Researcher: The target is an aminopeptidase, possibly a single domain of it: MRKDKKQIIGEEISDESIKLFLGVEPADDTPPSLHKLIKAYRGLRIDDFERFLTFFREAGYDLDARDAKGNDFVALVADQRQAAPYIEALQAAKGA

The starting binder is a nanobody: EVQLVESGGGVVQPGGSLRLSCAASGFTFSFWNMSWVRQAPGKGPEWVSSIFDDSGFLLYADSVKGRFTISRDNSKNTLYLQMNSLRPEDTALYYCAKEKEGGGDYFTYSSQGTLVTVSS

Predicted structure:
């Protein structure tokens, strides 16, 4: 029998580990900024994603990046139930 | 149905090594990020390490960095954790965990896990 968990208790991951997500690069024509956002969304707990967005902005990456079909981060994750806190974090980072 | 079966746990002395395996079935293993999570007696679940679906991106908790190595073999639907320089504080029930629907907060665990005991 298996269980679903919303959150893992444990030590905060280091700034070094979070910054690894800034270094990921797409293998295709996906805009680098969008690729980094999607990888960070999939790999980071919400608290760490908020820290990631601070580094992302400081590095000058584009929070509004869109793929060739015009989809931004919000469009790509909107139908996933876990996405709401991440979408809120992205929107807050735009206002900062 | 998603099934995750851990193995390779045991009793070792401090400084010892163990290699954990997680056999996965019931889903397309190569599409999903996988993690190791541990739960020590009397504590909540603690994230240990994650590996991305493409095997090119690895994350570790600071407490295990440099001692533990996560890997996967997508052709065998198997996740691994090599644990070196084991310490008494690594004693825990270890679970592999599958990413669920994206978002780093959500995982599916097996109910069984594999027990690692590090004691003199």

Where do they meet?

Modeller: Mainly at the target's strand around Ile8 and its helical residues Phe21, Lys39 and Arg42. All structures and binding effects here are predicted, not measured. Numbering runs sequentially along each chain, without an antibody scheme, and residues are the binder's unless marked as the target's.

Researcher: How does a variant with Asn33 to Phe and Tyr106 to Thr fare?

Modeller: Asn33 grazes target Arg42, and Tyr106 grazes target Lys6. The variant underperforms in silico, so the start remains the incumbent, our best design so far. Its placement is too uncertain to explain the loss or blame either swap.

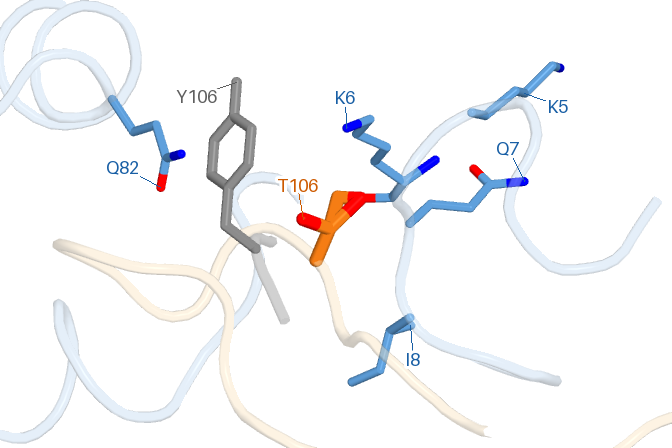
Tyr106 to Thr, with the old side chain gray, the new one orange, and target residues including Lys6 and Gln82 blue. In every panel, a dashed line is a polar contact in that particular model; the text goes by what most predictions agree on, which may be fewer bonds.

Researcher: What about Asp105 to Phe?

Modeller: Asp105 only brushes target Gln7 and Arg45. The modelled interface improves greatly, making this the incumbent. Phe105 lies against target Leu44 and Arg45, probably covering nonpolar surface that a short carboxylate cannot. Phe52 also reaches target Arg42, although Asp53 loses its salt bridge to target Lys39.

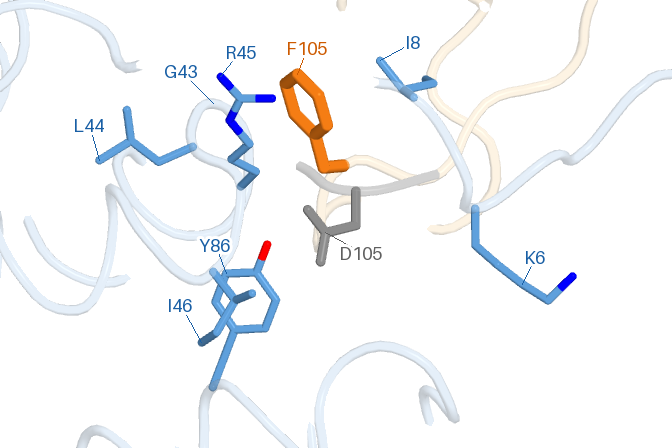
Asp105 to Phe, beside target Gly43, Leu44 and Arg45.

Researcher: And Glu101 to Ile with Tyr109 to Phe?

Modeller: Glu101 and Tyr109 make backbone hydrogen bonds to target Gln80 and Lys3, respectively. This variant underperforms heavily in silico. Both swaps remove polar groups, but without a reliable pose the cause stays open.

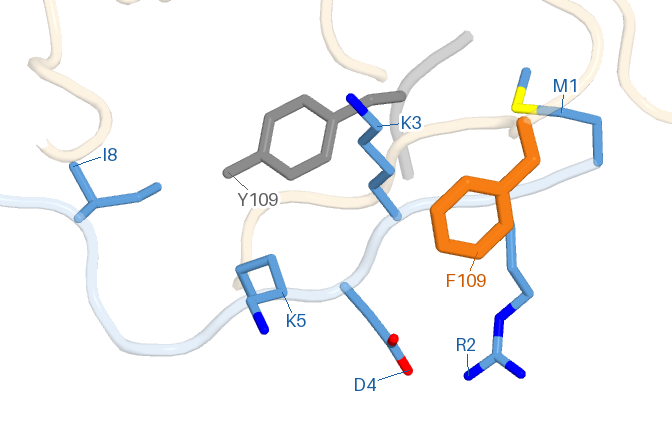
Tyr109 to Phe near target Lys3 and Lys5, with the variant laid onto the earlier design's pose.

Researcher: What does Tyr106 to Arg do?

Modeller: Tyr106 rests against target Gln82. The modelled interface deteriorates. Arginine keeps that contact, but Phe52 leaves target Arg42, which may outweigh a new hydrogen bond from the Gly102 backbone to target Tyr41.

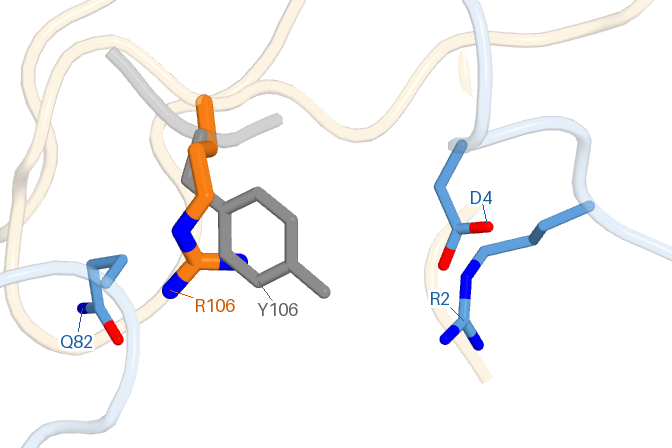
Tyr106 to Arg, with target Arg2, Asp4 and Gln82.

Researcher: How about Glu99 to His with Phe105 to Ser?

Modeller: Glu99 forms a salt bridge with target Arg42, while Phe105 covers target Leu44 and Arg45. In silico, the pair underperforms by a wide margin. The pose shifts, leaving His99 only skimming target Arg42 and Ser105 skimming target Gln7. Losing both a charge pair and aromatic packing probably hurts, though their shares cannot be separated.

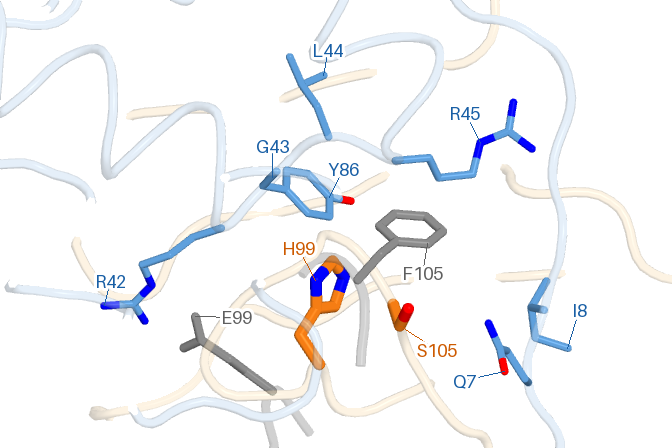
Glu99 to His and Phe105 to Ser, with target Gln7, Arg42, Leu44 and Arg45.

Researcher: Suppose Gly56 to Gln, Phe57 to Ile and Tyr106 to Arg come together?

Modeller: Gly56 has no stable contact, Phe57 lies on target Leu20, Phe21 and Val24, and Tyr106 meets target Gln82. The trio outperforms the incumbent in silico, and all three swaps carry forward.

In a shifted pose, Gln56 touches target Val24 and hydrogen-bonds to the backbone of target Glu25. Ile57 retains target Phe21 and Val24, Arg106 makes only faint contacts, and Trp47 gains target Gly10 and Glu11. Since Arg106 alone is unfavorable, the benefit plausibly comes from the other swaps or from the combination.

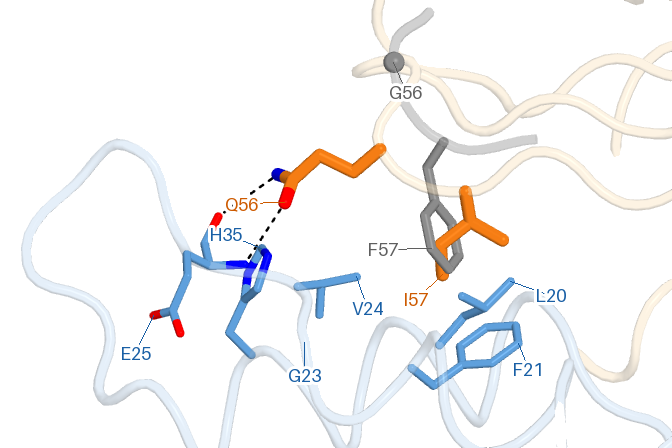
Gly56 to Gln and Phe57 to Ile, with target Phe21, Val24 and Glu25.

Researcher: What happens with Gly103 to Arg?

Modeller: Gly103 lightly touches target Tyr41, Arg42 and Gln80. The modelled interface deteriorates sharply. Arg103 leans on target Arg42 and hydrogen-bonds to its backbone, but Lys100 loses target Gln7 and Trp47 loses target Gly10. Fitting a bulky cation into this glycine-rich loop may cost more than its contacts repay.

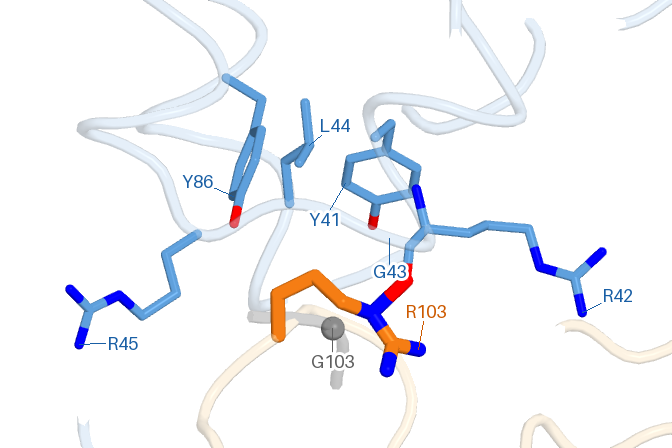
Gly103 to Arg near target Tyr41 and Arg42, with the old binder laid onto the new pose.

Researcher: And Arg106 to Glu?

Modeller: Arg106 skims target Ile8, Ile9 and Gln82. The variant strongly underperforms in silico. Glu106 keeps only a faint contact with target Gln82. Negative charge may be unwelcome here, but such small contact changes do not explain so large a loss.

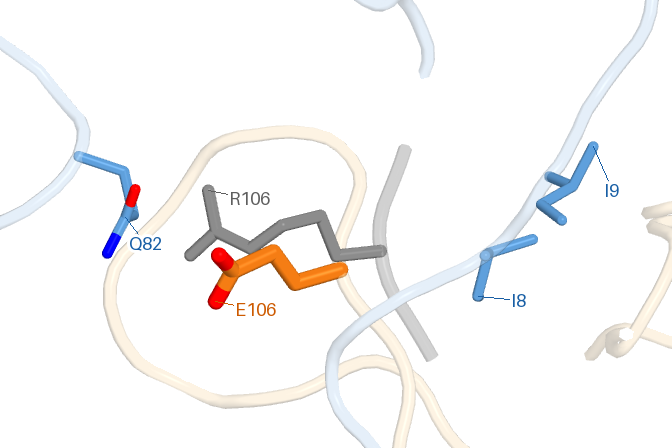
Arg106 to Glu, with target Ile8, Ile9 and Gln82.

Researcher: What about Trp32 to Asp?

Modeller: Trp32 just reaches target Arg42. With the swap, the modelled interface deteriorates. Asp32 stays marginal, forming no salt bridge. Contacts elsewhere are traded, with Trp47 losing target Gly10 and Glu11, so the large ring may matter indirectly by supporting its loop.

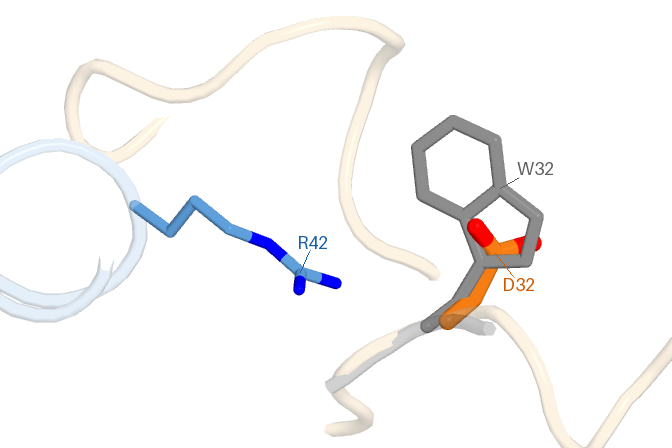
Trp32 to Asp, beside target Arg42.

Researcher: How does Asp54 to Asn compare?

Modeller: Asp54 has a salt bridge to target Lys39. The variant underperforms in silico. Asn54 is similar in size but holds no lasting contact, suggesting that the charge is what helps in this incumbent.

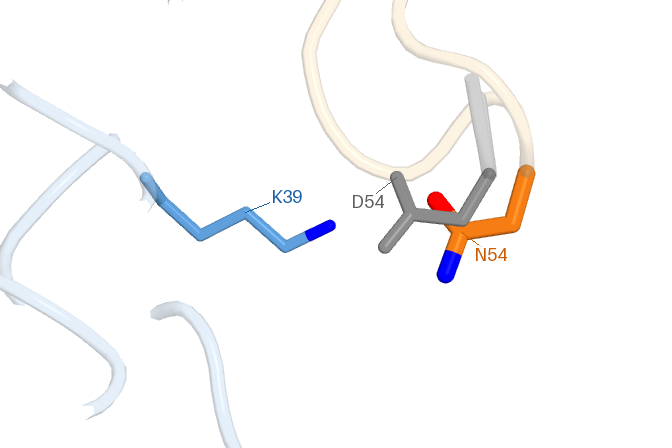
Asp54 to Asn, beside target Lys39.

Researcher: And Phe31 to Glu with Tyr109 to Asp?

Modeller: The Phe31 backbone hydrogen-bonds to target Arg42. Tyr109 pairs backbones with target Lys6 and lies against that residue and target Ile8. Here the modelled interface deteriorates. Glu31 preserves its backbone bond, but Asp109 disengages and Lys100 loses target Gln7. Reduced contact along the strand is a likely cause, though neither swap is isolated.

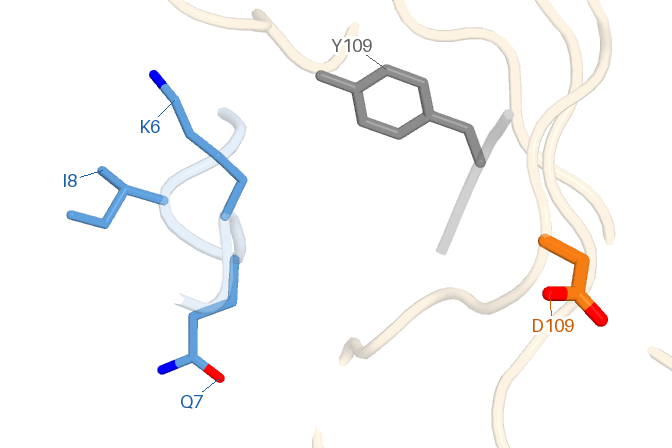
Tyr109 to Asp, with target Lys6, Gln7 and Ile8.

Researcher: What of Asn33 to Phe with Phe52 to Ile?

Modeller: Asn33 grazes target Arg42, while Phe52 covers target Phe21, Lys39 and Gly43. The modelled interface improves, and this variant becomes the incumbent. Phe33 now sits on target Lys39, Arg42 and Gly43, and Ile52 merely brushes target Val24. The gain comes despite lost salt bridges from Asp53 to target Arg42 and Asp54 to target Lys39. Shrinking residue 52 may make room for the new ring, room that the earlier Phe33 variant perhaps lacks.

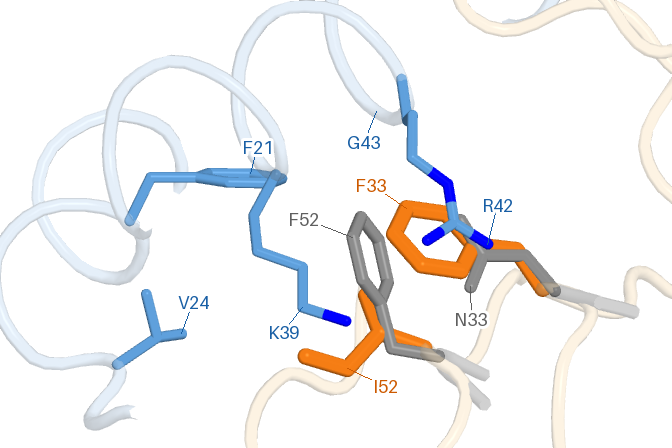
Asn33 to Phe and Phe52 to Ile, with target Phe21, Lys39, Arg42 and Gly43.

Researcher: What does Phe33 to Gln do?

Modeller: Phe33 spans target Lys39, Arg42 and Gly43. Glutamine underperforms it by far in silico, making only glancing contact with target Arg42 and Gly43. Phe105 also loses its backbone bond to target Gly10. A flat ring probably fits over the glycine and the long basic side chains better than a flexible amide.

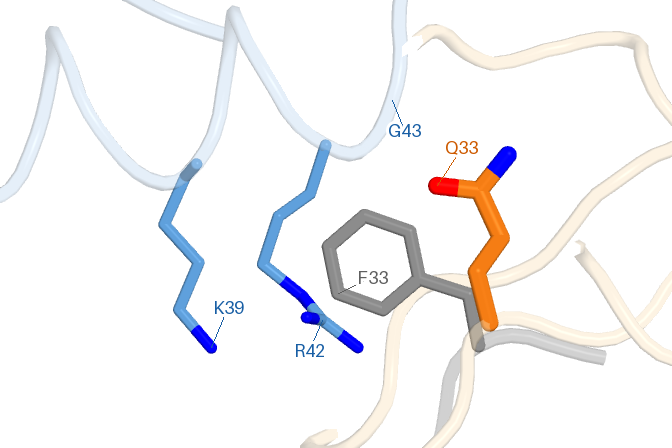
Phe33 to Gln, with target Lys39, Arg42 and Gly43.

Researcher: How about Phe105 to Ile with Phe107 to Ile?

Modeller: Phe105 nestles against target Gly10, Gly43, Leu44 and Arg45, with backbone bonds to target Gly10 and Arg42. Phe107 pairs backbones with target Ile8. The modelled interface deteriorates severely. Ile105 meets target Gln7 instead, Ile107 meets target Lys5, and Glu99 loses its salt bridge to target Arg42. Hydrophobicity alone seems insufficient for this pair, and aromatic shape may matter at either position or both.

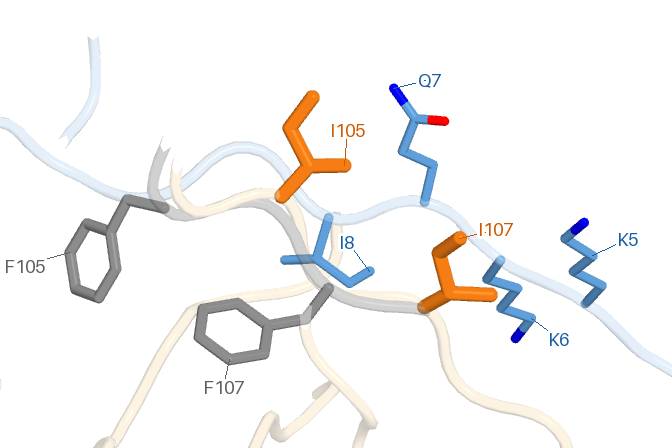
Phe105 to Ile and Phe107 to Ile near target Lys5 through Ile8, with the old binder laid onto the new pose.

Researcher: And Lys100 to Gln?

Modeller: Lys100 lies against target Gln7 and hydrogen-bonds to it. The variant is about level in silico, and the incumbent stays. Gln100 scarcely reaches target Gln7, so that hydrogen bond appears to contribute little by itself.

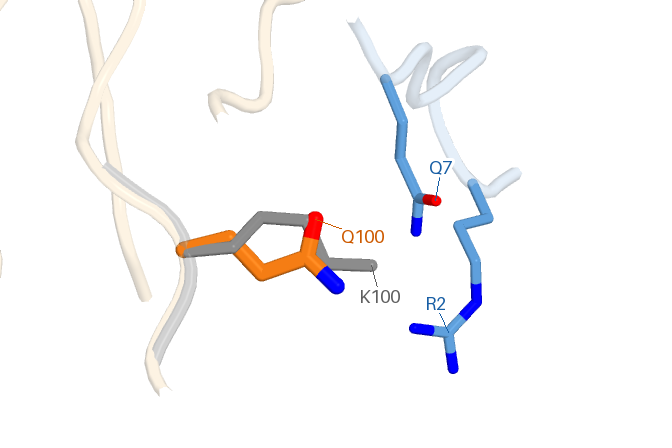
Lys100 to Gln, with target Arg2 and Gln7.

Researcher: What about Phe31 to Asp with Leu58 to Pro?

Modeller: Phe31 bonds through its backbone to target Arg42, and Leu58 brushes target Leu20. This pair underperforms in silico. Both contacts persist, while Glu99 loses packing against target Arg42 and Asp53 regains a salt bridge to it. The contacts offer no clear explanation, though proline could strain the backbone or the lost ring could unsettle its loop.

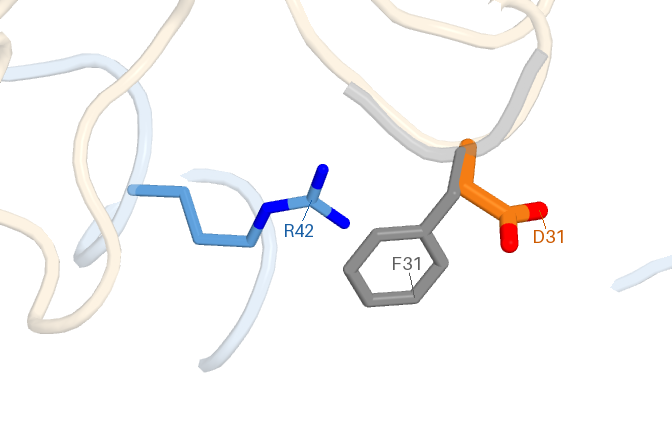
Phe31 to Asp, beside target Arg42.

Researcher: Which design ranks highest overall?

Modeller: The one combining Asn33 to Phe, Phe52 to Ile, Gly56 to Gln, Phe57 to Ile, Asp105 to Phe and Tyr106 to Arg. It far outperforms the start in silico, with a confidently predicted interface: EVQLVESGGGVVQPGGSLRLSCAASGFTFSFWFMSWVRQAPGKGPEWVSSIIDDSQILLYADSVKGRFTISRDNSKNTLYLQMNSLRPEDTALYYCAKEKEGGGFRFTYSSQGTLVTVSS

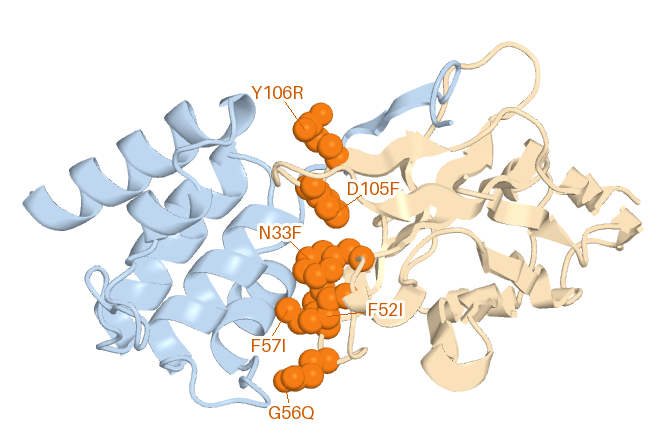
The whole final complex, with the target pale blue, the binder pale orange, and side chains that differ from the start as orange spheres.

Researcher: So what does this target want from a binder?

Modeller: The predictions favor aromatic rings at 33 and 105, covering the target between Lys39 and Arg45. Single swaps support both, although Phe33 succeeds here only alongside the smaller Ile52. They also favor keeping Glu99 opposite target Arg42, and an acid at 53 or 54 within reach of target Lys39.

Around that core, the preferred model puts hydrophobic Trp47, Ile57 and Leu59 across the target's Ile13 and Phe21 surface, with polar Gln56 reaching the backbone of target Glu25. Phe107 and Tyr109 pair backbones with the target's strand, while position 100 tolerates glutamine.

The predictions disfavor arginine in place of Gly103, acids at 32 or 106, and the combinations carrying acids at 31 or 109. Although the site is rich in lysine and arginine, it appears to reward well-placed rings more than added negative charge.